A surface crowded with both positive and negative charges is a hard place to bind: polar groups that give up their water need well-placed partners, and greasy side chains find only scattered footholds. That is the problem posed by this bacterial DUF2007 domain-containing protein, where a nanobody meets a site made of helices, strands and loops.

Target sequence: MVKIREYKSRKAADKASSYLMSKGIPAVIKGYVRVPKGLEHLKDNIVELSVPEHLYNKALEHLSQYESRLESERNQ

Starting nanobody: QVQLVESGGGLVQAGDSLTLSCAASGRTSSLYAVGWFRQHPGKEREFVASIIWIGGITYYADSVKGRFTISRDDVKNMVYLQMNSLKPEDTAVYYCAALVVFESVRRAENYDYWGQGTQVTVSS

Predicted starting complex, target first:
């Protein structure tokens, strides 16, 4: 399994994972807290999306299409 | 953990071309996107263009579409903004910015790292 994306929310990672699964690509989500050096009071809640290494390029193609569609649809 | 340094700004005449460069260093392998923003005097920073770090998809503000081109050099970790057919309204301080996680590339508040800016002045 290799990391393909990071998110600030589990909901965003779940949507991306569901999209990849609909394309036949299994994905794993792992959450953790990342603490910047010397800045322990500024904790980051990071959600990591990973895919099988042999499917990385295929996953990137699908995920890029998904992300491009979201970017064009949203104007925040 | 990521440092960005812009260069290439200057004074040009309307209709001229100019290329801005952004040197990225540090932990660049985990970036989602790098973008260019500009700030007119007394205004908030506005989106100009961005490139997704892996995959290379690009986005442009409507006001620059067709005139500006964003690109990157993977080996040198450089991002370029080619600005053609420059107009006086393109006069601004241009900032390179890096976005670590998946978010909208068009909103300045989503970007985590910023350069110091480079002035572009377009005279008529």
């Amino acid at each position: 399994m290799v990391k393909i994306r990071e998110y600030k929310s589990r909901k965003a990672a779940d949507k991306a994972s569901s999209y990849l699964m609909s394309k036949g690509i299994p994905a794993v989500i792992k959450g953790y807290v990342r603490v910047p050096k010397g800045l322990e009071h500024l904790k980051d809640n990071i959600v990591e999306l990973s895919v099988p290494e042999h499917l990385y390029n295929k996953a990137l193609e699908h995920l890029s299409q998904y992300e491009s569609r979201l970017e064009s649809e949203r104007n925040q | 953990q990521v440092q960005l340094v812009e260069s290439g700004g200057g004074l040009v005449q309307a209709g001229d071309s100019l290329t801005l460069s952004c040197a990225a260093s540090g932990r660049t392998s985990s970036l989602y996107a790098v973008g260019w923003f500009r700030q007119h005097p007394g205004k908030e920073r506005e989106f100009v263009a961005s490139i997704i770090w892996i995959g290379g998809i690009t986005y442009y503000a409507d006001s620059v579409k067709g005139r500006f081109t964003i690109s990157r050099d993977d080996v040198k970790n450089m991002v370029y903004l080619q600005m053609n057919s420059l107009k006086p309204e393109d006069t601004a301080v241009y900032y390179c910015a890096a976005l670590v996680v998946f978010e909208s590339v068009r909103r300045a508040e989503n970007y985590d790292y910023w350069g110091q800016g480079t002035q572009v002045t377009v005279s008529s």

All structures and binding outcomes here are computed predictions, and none has been measured. Numbering runs sequentially along each chain, without an antibody numbering scheme. Each variant makes one mutation in the incumbent, the best nanobody so far.

## Variant 1: I57E

Problem: Ile57, in the nanobody's CDR2 loop, rests against Ser64 on a target helix. What does I57E do?

Solution: Predicted binding is unchanged, and the incumbent stays. The variant's placement is uncertain, so glutamate's contacts are unknown, but the greasy side chain seems dispensable.

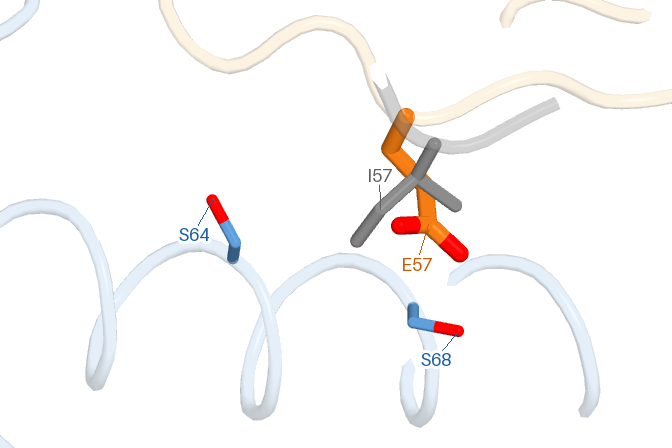
I57E near target Ser64 and Ser68, with the old side chain gray, the new one orange and target residues blue. In every panel, a dashed line is a polar contact in that particular model; some don't hold up in repeat predictions, and the text doesn't count them.

## Variant 2: V101H

Problem: Val101 in CDR3 lies against target Glu6, Tyr7 and Lys8. How does the larger ring of V101H fare?

Solution: It is predicted to be harmless, and is not adopted. Histidine keeps those neighbors and reaches target Ile46, while nanobody Ser104 meets target Arg74. The added contact brings no evident benefit.

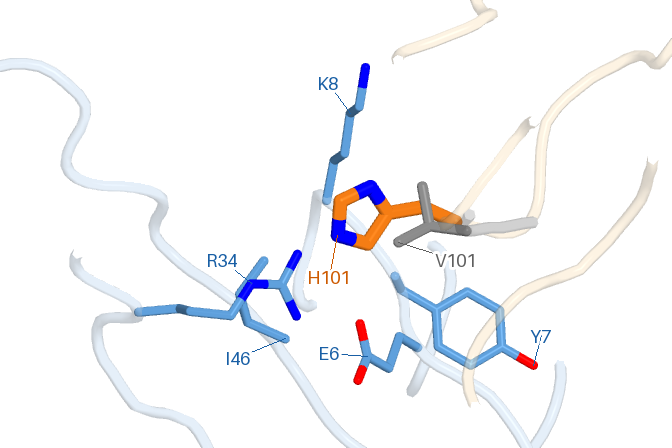
V101H with target Glu6, Tyr7, Lys8, Arg34 and Ile46.

## Variant 3: R107H

Problem: Arg107 in CDR3 has no consistent partner on the target. Does R107H change anything?

Solution: Predicted binding is unchanged, so arginine remains. Histidine hydrogen-bonds to target Asn75, but such a bond may merely replace one to water.

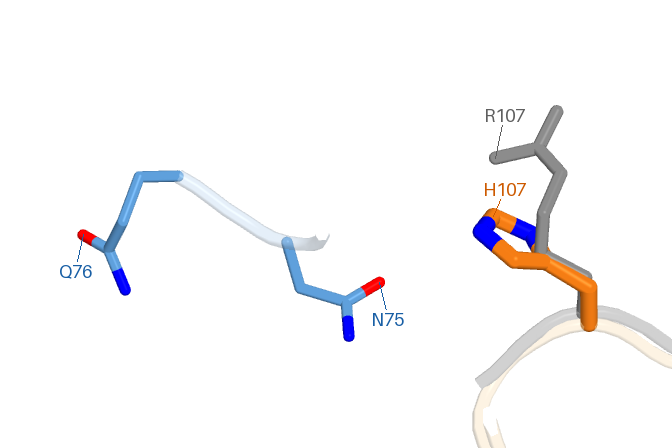
R107H beside target Asn75 and Gln76.

## Variant 4: I54L

Problem: Ile54 in CDR2 makes a hydrophobic contact with target Leu60. What follows when I54L moves the side chain's branch point?

Solution: The mutation is predicted to be harmless, and the incumbent stands. No reliable pose emerges, though leucine's similar size and greasiness plausibly let it do the same job.

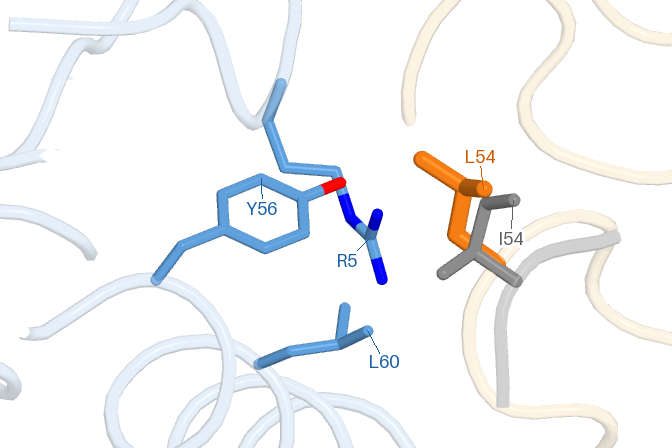
I54L with target Arg5, Tyr56 and Leu60.

## Variant 5: Y59R

Problem: Tyr59 in CDR2 leans on target Glu71. How does Y59R, a positive charge near that acid, compare?

Solution: Predicted binding is reduced, and the complex cannot be modelled with confidence. A flexible arginine may be a poor substitute for the ring's firm, flat surface.

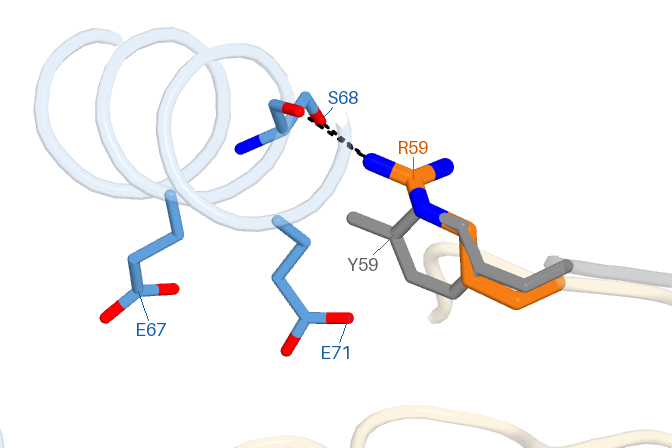
Y59R near target Glu67, Ser68 and Glu71.

## Variant 6: Y59K

Problem: Y59K replaces the same ring against target Glu71 with a slimmer cation. What is the result?

Solution: This too is predicted to be harmful, with no dependable pose. Nanobody Arg106 already pairs with Glu71, so another positive charge may offer little in return for the lost ring.

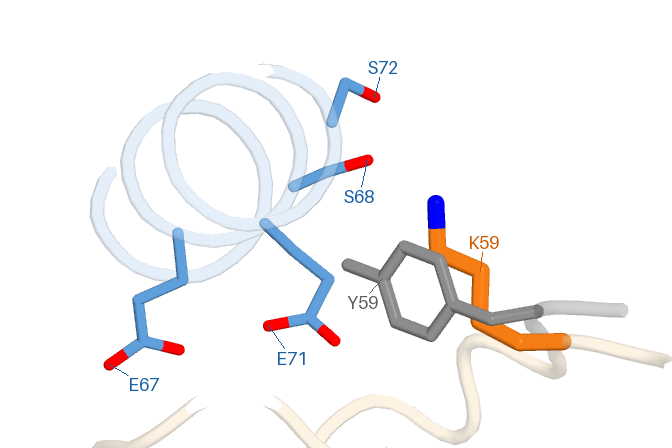
Y59K near target Glu67, Ser68, Glu71 and Ser72.

## Variant 7: R106F

Problem: Arg106 in CDR3 forms a salt bridge with target Glu71. What happens with the aromatic ring of R106F?

Solution: Predicted binding is reduced, and arginine stays. The new arrangement is uncertain, but phenylalanine cannot pair with a carboxylate, which probably explains the loss.

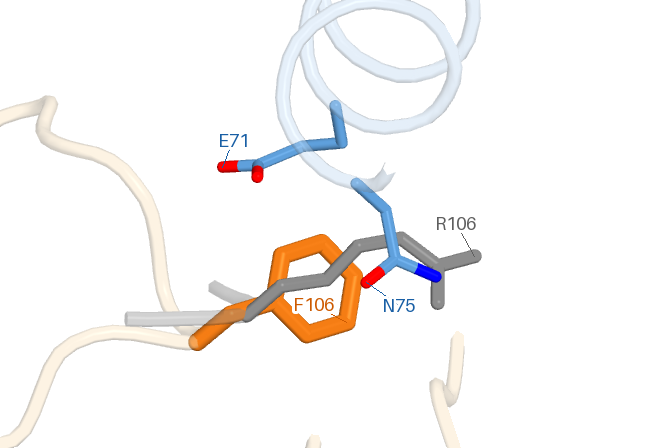
R106F beside target Glu71 and Asn75.

## Variant 8: F102Y

Problem: Phe102 in CDR3 makes a backbone-to-backbone hydrogen bond with target Glu6, and its ring touches target Tyr7, Glu67, Leu70 and Arg74. What does the added hydroxyl of F102Y do?

Solution: Predicted binding is improved, and this variant becomes the incumbent. Tyrosine keeps the backbone bond and the Tyr7 and Glu67 contacts, gives up Leu70, and hydrogen-bonds to Arg74. Elsewhere, nanobody Tyr59 gains contact with target Ser68 and nanobody Ser104 with Arg74, while nanobody Val105 stops packing against target Glu71. The hydroxyl likely suits the polar rim of this pocket.

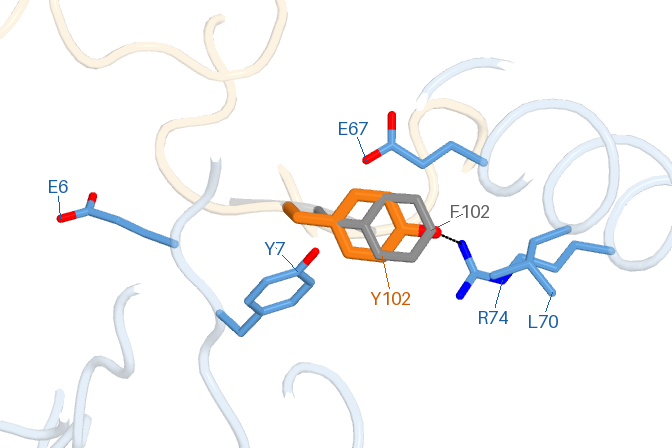
F102Y among target Glu6, Tyr7, Glu67, Leu70 and Arg74.

## Variant 9: Y59F

Problem: Nanobody Tyr59 now lies against target Ser68 and Glu71 and hydrogen-bonds to Ser68. What if Y59F removes just its hydroxyl?

Solution: The mutation is predicted to be harmful, and the pose is unresolved. With arginine and lysine also falling short, this position appears to need ring and hydroxyl together.

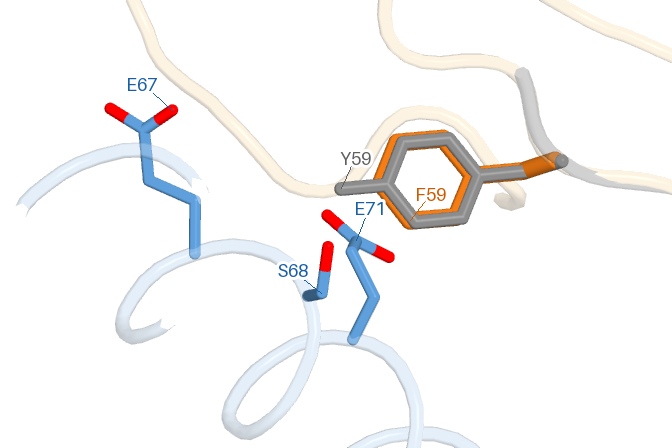
Y59F near target Glu67, Ser68 and Glu71.

## Variant 10: Y102M

Problem: Nanobody Tyr102 sits against target Tyr7 and Glu67, bonding to Arg74 and the Glu6 backbone. How does flexible methionine fare in Y102M?

Solution: Predicted binding is reduced, so tyrosine is retained. No trustworthy pose is found, but methionine lacks both the broad ring and the hydroxyl, and probably fills the pocket less well.

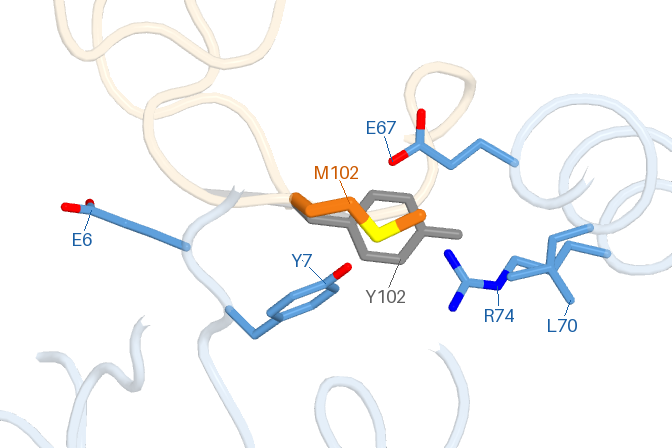
Y102M among target Glu6, Tyr7, Glu67, Leu70 and Arg74.

## Variant 11: S104N

Problem: Ser104 in CDR3 hydrogen-bonds to target Glu71 and touches target Arg74. What comes of S104N, another polar side chain?

Solution: Predicted binding is sharply reduced, and the docking becomes uncertain. The larger amide may crowd the helix or miss the geometry that serine's short hydroxyl achieves.

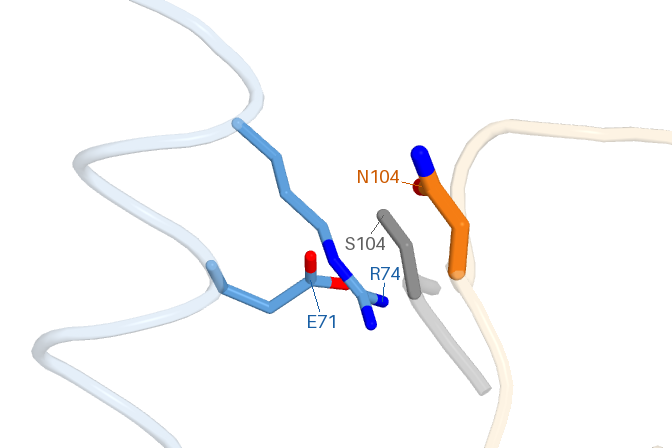
S104N beside target Glu71 and Arg74.

## Variant 12: Y113S

Problem: Tyr113 in CDR3 hydrogen-bonds to the backbone of Lys37 in a target loop. What does Y113S, with its hydroxyl on a shorter stalk, do?

Solution: It is predicted to be harmful. The model settles on no clear pose, but serine is probably too short to reach that backbone.

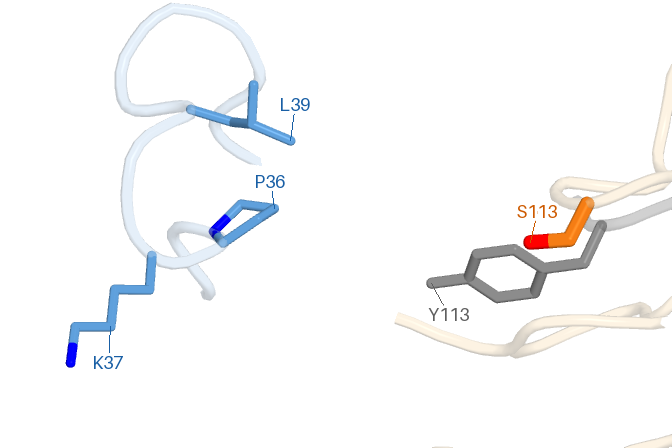
Y113S near target Pro36, Lys37 and Leu39.

## Variant 13: Y32E

Problem: Tyr32 in CDR1 lies against target Arg5 and Glu67 and hydrogen-bonds to the latter. How is an acid received in Y32E?

Solution: Predicted binding is greatly reduced, with no convincing pose. Glutamate could in principle pair with Arg5, but it removes the ring and likely repels Glu67.

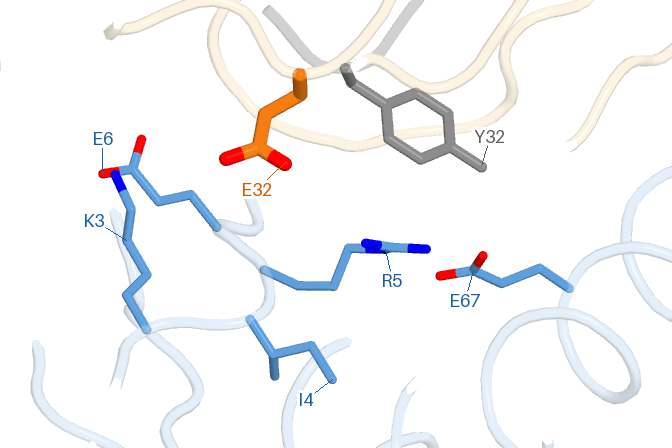
Y32E with target Lys3, Ile4, Arg5, Glu6 and Glu67.

## Variant 14: I57N

Problem: Nanobody Ile57 still rests on target Ser64. What does the neutral amide of I57N do there?

Solution: Predicted binding is greatly improved, and this is the new incumbent. Asparagine hydrogen-bonds to the Ser64 backbone, and nanobody Ile54 gains a backbone hydrogen bond to target Arg5. Since glutamate made no difference, the benefit probably comes from a short hydrogen-bond donor that helps seat CDR2, rather than from polarity alone.

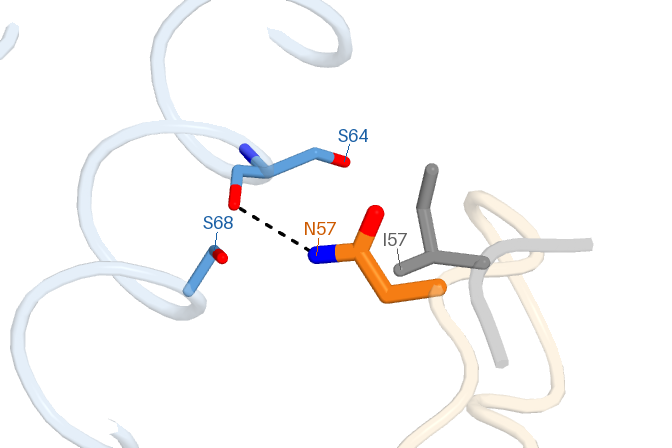
I57N near target Ser64 and Ser68.

## Variant 15: D112L

Problem: Asp112 in CDR3, salt-bridged to target Lys8 in the starting design, only grazes it in the incumbent. What is the effect of D112L?

Solution: It is predicted to be very harmful, and no firm pose results. So slight a contact hardly explains this, though the charge may attract Lys8 from a distance or help shape CDR3.

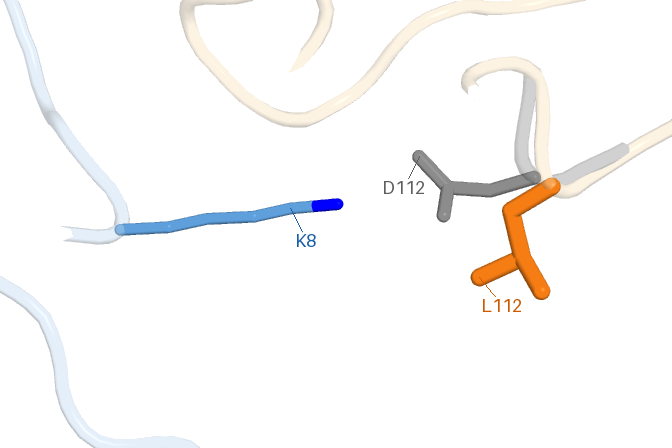
D112L near target Lys8, with the variant laid onto the earlier design's pose.

## Variant 16: G55P

Problem: Gly55 in CDR2 just brushes target Leu60 and Ser64. How does rigid proline fare in G55P?

Solution: Predicted binding is unchanged, and glycine is kept. Proline presses against both residues, but nanobody Asn57 loses its bond to the Ser64 backbone. Gain and loss may cancel.

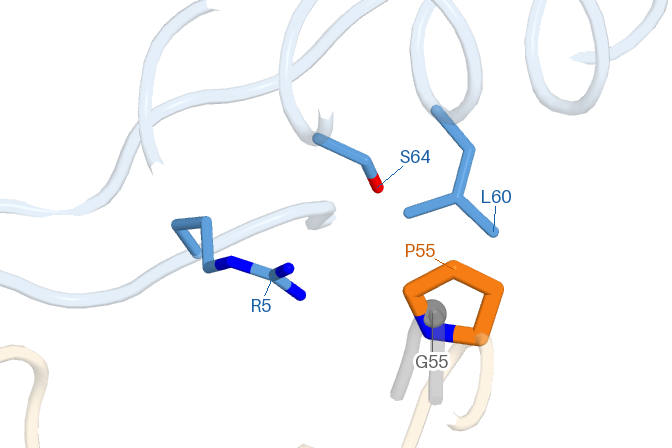
G55P with target Arg5, Leu60 and Ser64.

## Variant 17: V101A

Problem: Nanobody Val101 contacts target Glu6, Tyr7 and Lys8. What happens when V101A trims it to a methyl group?

Solution: The mutation is predicted to be helpful and joins the incumbent. Alanine keeps the same neighbors, while nanobody Val100 reaches target Leu39, Tyr102 reaches target Ala12, and Arg106 regains its salt bridge with target Glu71. Although histidine is tolerated here, a small side chain may let CDR3 settle closer.

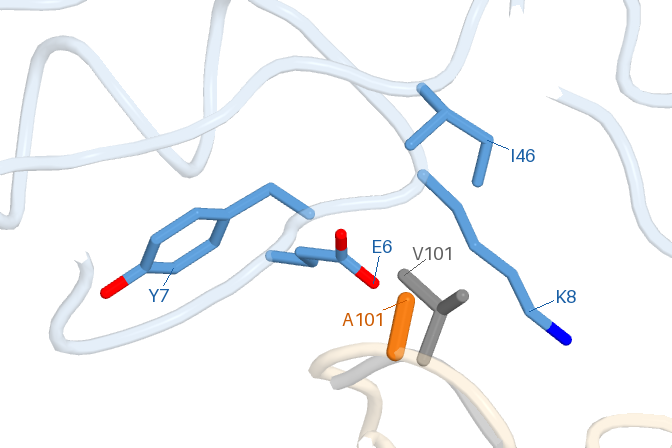
V101A with target Glu6, Tyr7, Lys8 and Ile46.

## Variant 18: A101K

Problem: Nanobody Ala101 now sits against target Glu6, Tyr7 and Lys8. What does the long, charged side chain of A101K bring?

Solution: Predicted binding is sharply reduced, so alanine stays. Lysine keeps those contacts and forms a salt bridge with target Asp44. However, the nanobody loses its Val100 contact with Leu39, its Tyr102 contact with Ala12, and a backbone hydrogen bond from Asn110 to Lys8. Size alone is an unlikely cause, given histidine's result; a positive charge beside Lys8 may unseat the loop.

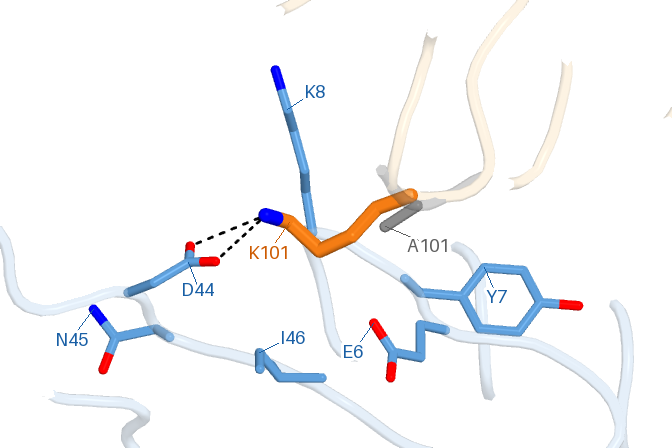
A101K with target Glu6, Tyr7, Lys8, Asp44, Asn45 and Ile46.

## What the target wants

The best design is variant 17, which carries F102Y, I57N and V101A. Its modelled interface is confident, and its predicted binding is greatly improved over the start.

Final nanobody: QVQLVESGGGLVQAGDSLTLSCAASGRTSSLYAVGWFRQHPGKEREFVASIIWIGGNTYYADSVKGRFTISRDDVKNMVYLQMNSLKPEDTAVYYCAALVAYESVRRAENYDYWGQGTQVTVSS

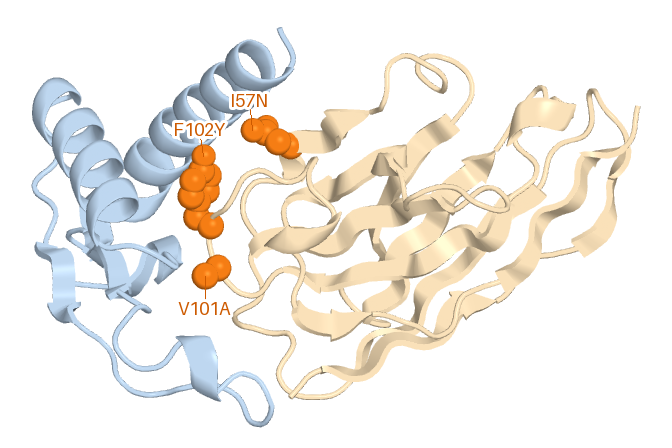
The whole final complex, target pale blue and nanobody pale orange, with side chains that differ from the start as orange spheres.

The predictions favor tyrosines whose hydroxyls have partners: nanobody Tyr32 with target Glu67, Tyr59 with the Ser68 backbone, Tyr102 with Arg74, and Tyr113 with the Lys37 backbone. CDR3 carries much of the interface, pairing its backbone with target Glu6. It does best with alanine at 101, a short hydroxyl at 104 and arginine at 106 to engage target Glu71, and aspartate at 112 opposite target Lys8. In CDR2, a short neutral amide at 57 is favored against the target's Ser64 backbone, while 54 accepts isoleucine or leucine.

The predictions argue against an acid at nanobody position 32, lysine at 101, cations in place of Tyr59, asparagine at 104, and hydrophobic replacements for Arg106 or Asp112. A new hydrogen bond or salt bridge is not enough by itself: the mutations predicted to help also bring other nanobody residues into contact with the target.